The target is a helix-turn-helix protein from Microbacterium.

Target sequence: MPRPPASITDPQSAQKAARLGGLLGAARRSVGISQQRLAEQAGVSIGSVAKLEAGRNPEPGFFLVARVVSALSHAMSAPKRSALQADVHAFFQQ

Starting binder: MSELKRFLRALLGQLREAQPYFERRLEEELREGPSPEAEERLRRLREEERETERYFEREIAAA

Predicted starting complex, target first:
Amino acid sequence: MPRPPASITDPQSAQKAARLGGLLGAARRSVGISQQRLAEQAGVSIGSVAKLEAGRNPEPGFFLVARVVSALSHAMSAPKRSALQADVHAFFQQ
Amino acid sequence: MSELKRFLRALLGQLREAQPYFERRLEEELREGPSPEAEERLRRLREEERETERYFEREIAAA
């Protein structure tokens, strides 16, 4: 039987999804924009942003995350951009 | 060149470094047997990669 897509029933995938969602949601709140505004700036659907932040996307496309990080970075200082990039990079190195 | 432009180029470099890891894993799943779901995920991943590269090229040019 083929392995199902990563889902909330896989504890490692659920834990990774929750950590990434929490990190991105905190970053969004720190720059003071809505999920709808972030979705518009990143060029993605609001449903994608909401699902990602809620930890309900266990296999987010790396490029979805990169679009979201890019959009957030426009409101951030250079040190905060670097910290966010480092957090995202470390997440994908696991 | 602006600090934002340098940041966006570095982020795009990370994307490119990560591409083989995501594609390799899906390709390995397909080697274990046919999976229409994994084939569709690989097609979507590649299309998202192309779209995201175009997105970054625009953002870098504007920064």

All structures and outcomes here are computational predictions, and none has been measured.

Should we expect A18W+Q19E to leave binding intact, or change it? Predicted binding stays about the same. These substitutions put a bulky ring and a negative charge on the binder's first helix, but neither design settles into a reliable pose, so there are no contacts to compare. The starting design remains the baseline.

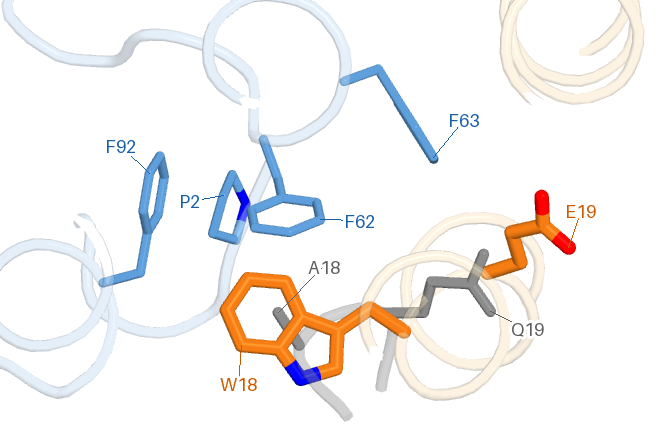
A18W+Q19E with Phe62, Phe63 and Phe92, showing old side chains in gray, new ones in orange and target residues in blue. The close-ups each come from a single predicted structure, whose polar contacts are dashed; a bond that most other predictions lack is treated as absent in the text.

Is the binder improved by E51D+F56L? It appears so in the prediction, and this candidate becomes the baseline. A credible pose emerges, with Leu56 on the second helix resting against the target's Ala66 and Asp51 making no consistent contact. Leucine may fit where phenylalanine was too bulky, though either substitution could be responsible.

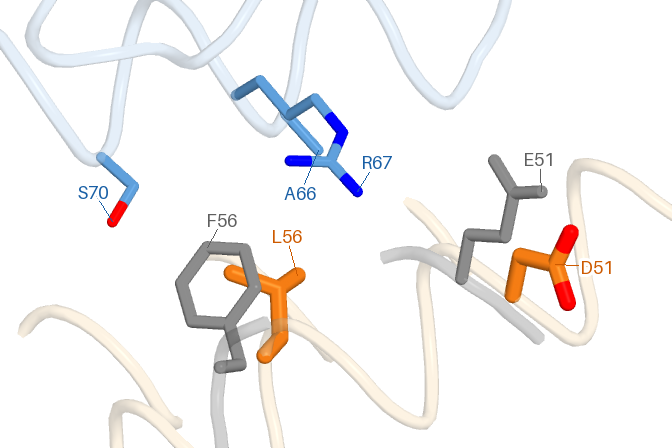
E51D+F56L with the target's Ala66, Arg67 and Ser70.

How does L11D+E29R affect the favourability of binding? It is predicted to go down, and the pose becomes uncertain. The binder's Leu11 sits against the target's Val69, while position 29 has no stable contact. The likelier problem is aspartate, whose charge is costly to bury against a greasy side chain.

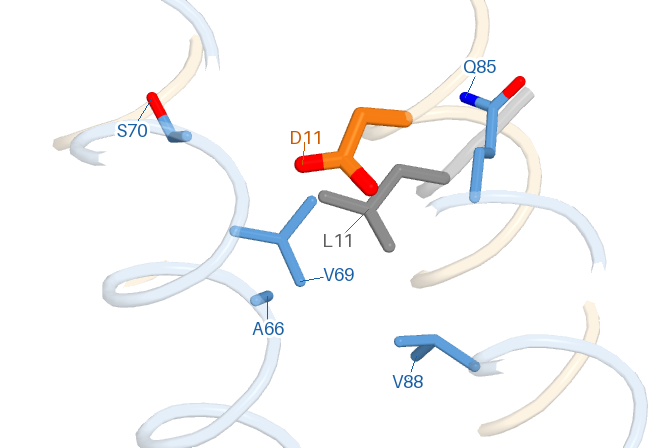
L11D with the target's Ala66, Val69 and Ser70.

Is E3R+F7L an improvement or a regression? A large predicted regression, with no dependable pose. In the baseline, Glu3 touches the target's Ala78 and forms a salt bridge with its Arg81, while Phe7 lies against Val69, Ser73, Arg81 and Gln85. Arginine may repel Arg81, and leucine may underfill the ring's space.

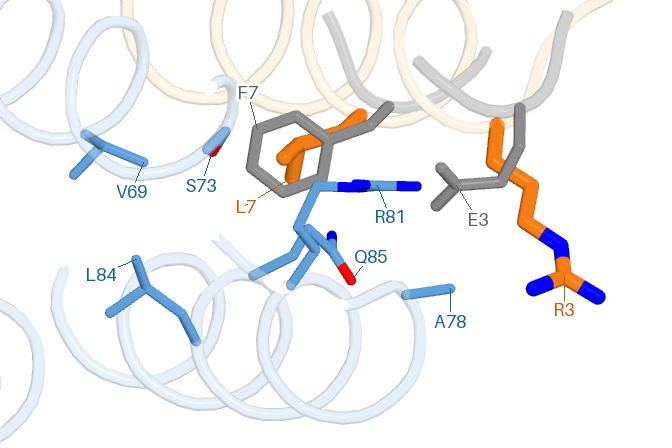
E3R+F7L with the target's Val69, Ser73, Arg81 and Gln85.

How does E3L+Q19F compare with the baseline in affinity? It is expected to fall short, and its placement is unclear. Leucine cannot keep Glu3's salt bridge to the target's Arg81. The binder's Gln19 touches the target's Phe62, so an aromatic replacement seems reasonable, but any benefit is hidden in this pairing.

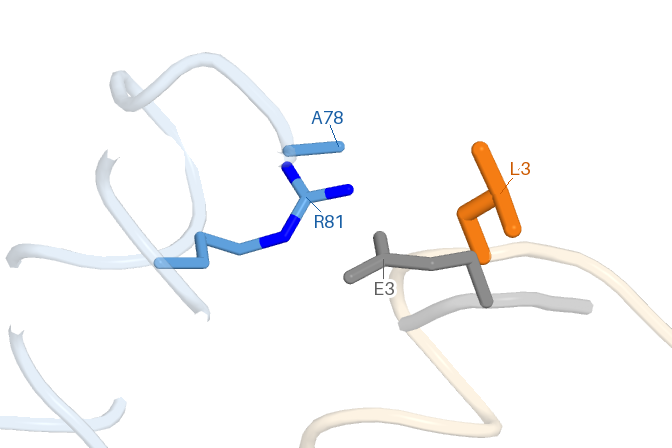
E3L with the target's Ala78 and Arg81.

Will L11D+Q14M leave binding intact, or change it? The prediction changes for the worse, without a trustworthy pose. Methionine replaces a glutamine that leans on the target's His89, and aspartate again replaces the leucine beside the target's Val69. That recurring charge is the natural suspect, leaving methionine's own effect unknown.

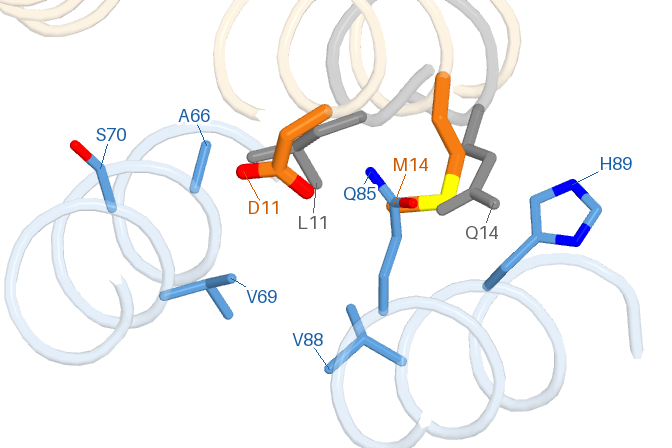
L11D+Q14M with the target's Val69, Gln85 and His89.

Does E3Q+L56Y improve the binder? It appears not: modelled binding worsens and the pose is unresolved. Glutamine keeps Glu3's approximate shape but lacks the charge that pairs with the target's Arg81. Tyrosine returns a large ring to the position facing the target's Ala66. Either could explain the loss.

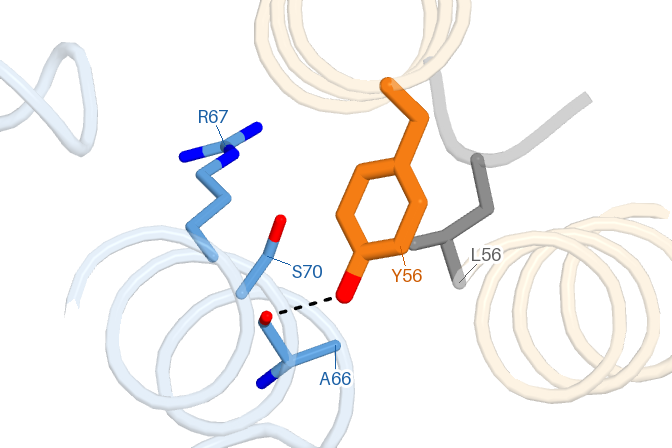
L56Y with the target's Ala66, Arg67 and Ser70.

What does E3R+R16L do to the favourability of binding? It drops sharply in the prediction, leaving no reliable pose. The binder's Arg16 has no regular partner on the target, which points toward position 3, where a positive charge again replaces the acid that pairs with the target's Arg81.

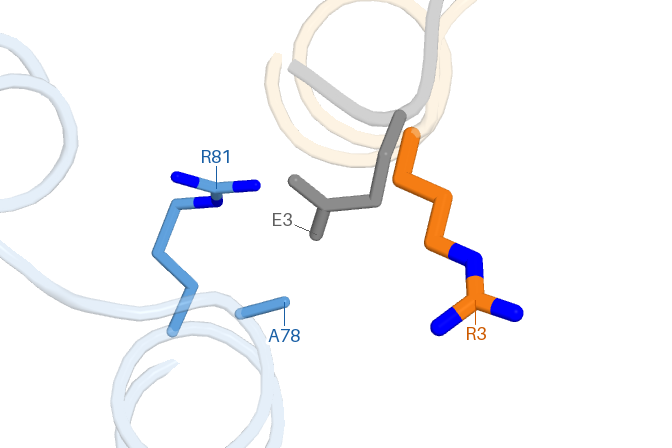
E3R with the target's Ala78 and Arg81.

Is L8H+A10L a step forward or back? A predicted step forward, and both substitutions join the baseline. Leu8 simply rests on the target's Ser70, whereas His8 hydrogen bonds to it, as the binder's Tyr55 now does too. Leu10, like the alanine before it, only grazes the target's Gln85. Giving the serine hydroxyl polar partners plausibly helps, though the substitutions are not tested separately.

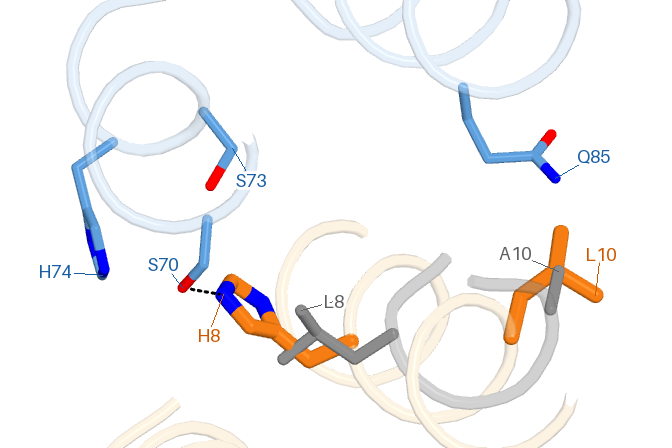
L8H+A10L with the target's Ser70, Ser73 and Gln85.

How does the affinity of L4I+L56R measure up? It is predicted to fall far below the baseline, with no clear pose. The binder's Leu4 lies against the target's Ser73 and Arg81, and isoleucine's branch near the backbone may fit poorly there. Leu56 now only brushes the target's Ala66 and Ser70, but arginine would bring a positive charge near the target's Arg67.

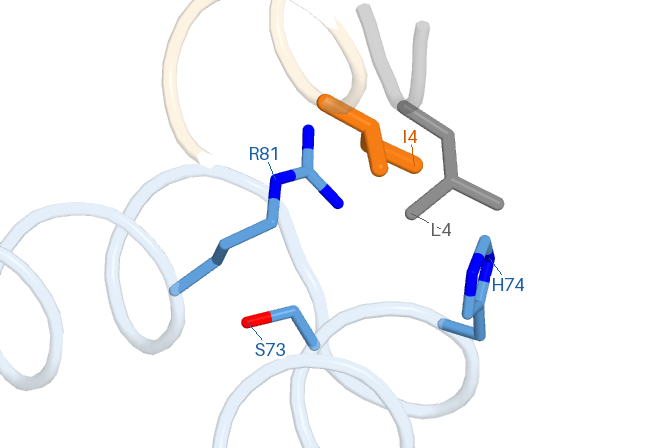
L4I with the target's Ser73, His74 and Arg81.

Should L11F+E48V preserve binding, or alter it? Predicted binding becomes much worse, and the pose is lost. Leu11 nestles against the target's Val69 and Ser70, where a rigid ring may be too large. On the second helix, Glu48 lies along the target's Phe63, which the shorter valine may not reach.

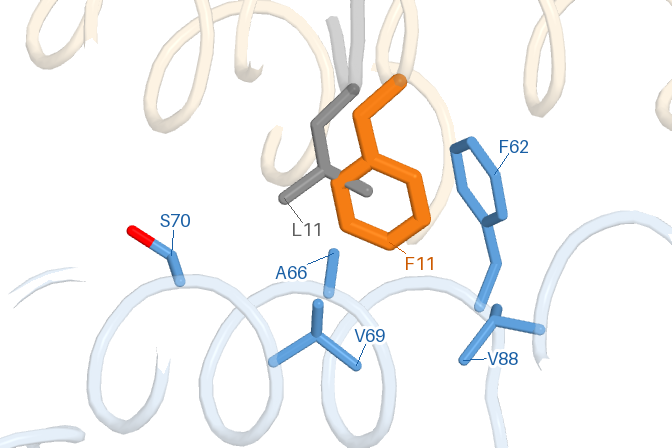
L11F with the target's Phe62, Val69 and Ser70.

Is the binder any better with F7Y+F22N? Apparently not: computed binding is far worse, with no settled pose. Tyrosine adds a hydroxyl to a ring already surrounded by the target's Val69, Ser73, Arg81 and Gln85. Asparagine removes the binder's aromatic contact with the target's Phe62 and Phe92. Both could be costly.

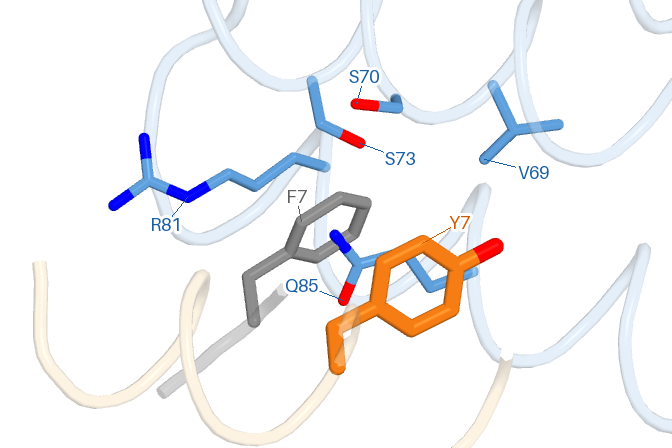
F7Y with the target's Val69, Ser73, Arg81 and Gln85.

How is the favourability of binding affected by F7Y+L11M? It is predicted to fall steeply, and the pose is again doubtful. Both substitutions look conservative, but both alter side chains that meet the target's Val69. This patch seems sensitive to exact shape, although neither the added hydroxyl nor the longer methionine can be blamed individually.

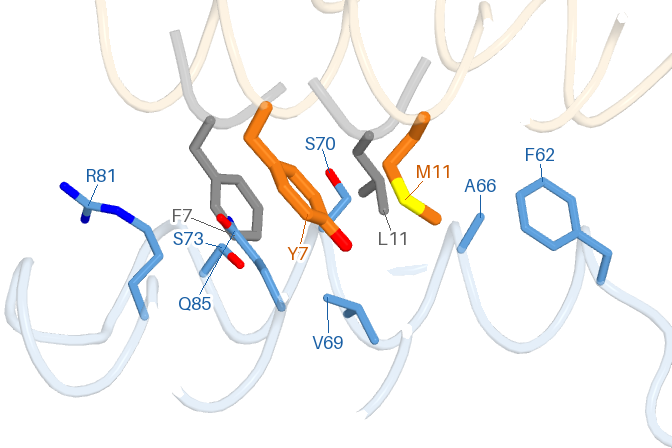
F7Y+L11M with the target's Ala66, Val69 and Ser73.

Is Q14M+Y55H an improvement or a regression? A large predicted improvement, making it the baseline. Met14 touches the same target residues as glutamine (Phe62, Gln85 and His89), but its nonpolar chain probably suits the rings better. His55 keeps tyrosine's hydrogen bond to the target's Ser70 while giving up its packing against Ser70 and Arg67.

Elsewhere, the binder's Phe7 gains a backbone hydrogen bond to the target's Gln85, Leu11 reaches the target's Phe62, and Phe22 meets the target's Glu59, while Leu4 leaves the target's Ser73. The binder seems to settle differently, and the credit belongs to the pair. Met14's presence here also supports blaming aspartate for the L11D+Q14M result.

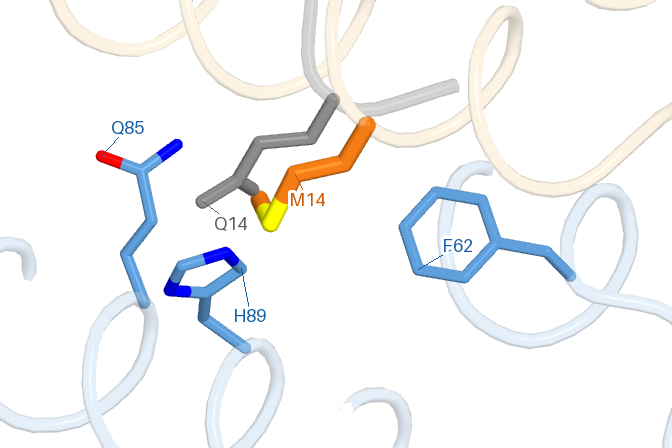
Q14M with the target's Phe62, Gln85 and His89.

How does L4M+E28D compare with the baseline in affinity? It is expected to bind better, and both substitutions are kept. Leu4 touches only the target's Arg81, while the longer, flexible Met4 also reaches Ser73. Position 28 makes no lasting contact either way, so methionine is the likelier contributor. The binder's Thr52 also gains contact with the target's Arg67, while Phe22 loses the target's Glu59.

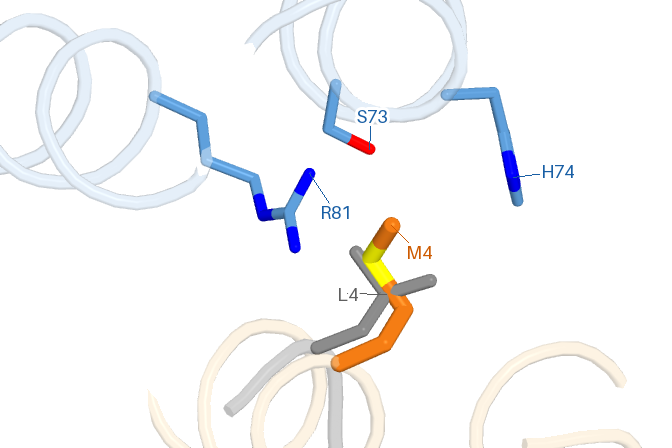
L4M with the target's Ser73, His74 and Arg81.

Will E3F+L56V leave binding as it is, or change it? It changes much for the worse in the prediction, with no convincing pose. Valine shortens a side chain that only skims the target's Ala66 and Ser70, while phenylalanine removes the salt bridge to the target's Arg81. The missing acid fits every loss involving position 3, though each came with a second substitution.

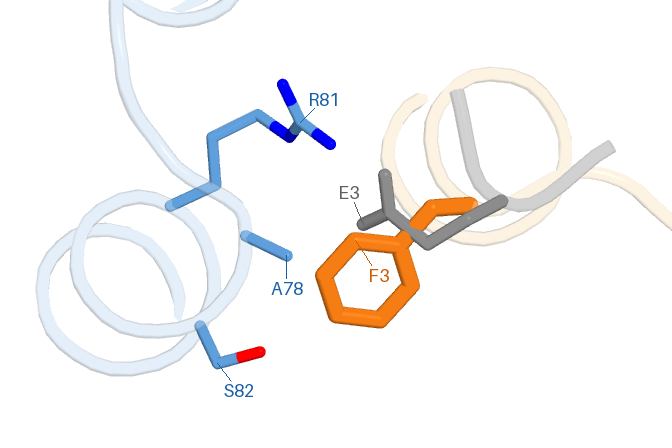
E3F with the target's Ala78, Arg81 and Ser82.

The best design carries L4M+L8H+A10L+Q14M+E28D+E51D+Y55H+F56L. It has a confidently modelled interface and is predicted to bind far better than the start.

Final binder: MSEMKRFHRLLLGMLREAQPYFERRLEDELREGPSPEAEERLRRLREEERDTERHLEREIAAA

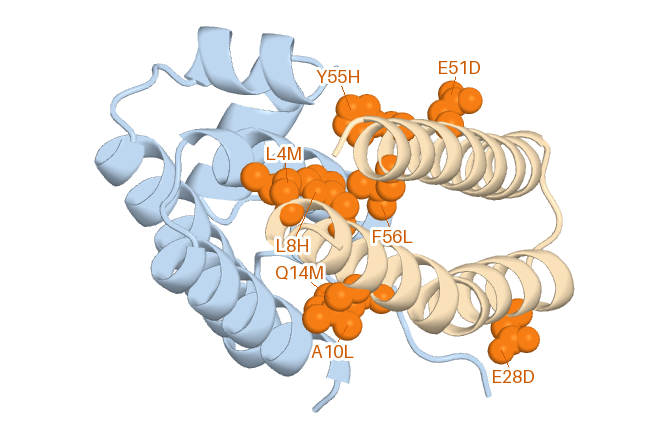
The final complex, with the target in pale blue, the binder in pale orange and side chains that differ from the start as orange spheres.

The predictions favor a binder whose first helix presents a well-fitted nonpolar face. Phe7 and Leu11 cover the target's Val69, and Met4 spans its Ser73 and Arg81. The binder's Leu11, Met14, Leu15, Ala18 and Phe22 gather around the target's Phe62, while Leu45, Glu48 and Thr52 on the second helix meet its Phe63.

The favored polar contacts are an acid at binder position 3 for the target's Arg81 and a hydrogen-bonding side chain, such as His8, for its Ser70. The final model also links the binder's Arg25 to the target's Glu59, the binder's Asp51 and Thr52 to the target's Arg67, and the binder's Glu59 to the target's His74.

Since every candidate changes two positions, the cautions are inferences. The predictions argue against removing the acid at position 3, putting a charge at 11, reshaping Phe7 or Leu11, or replacing Leu56 with an aromatic, charged or shorter side chain.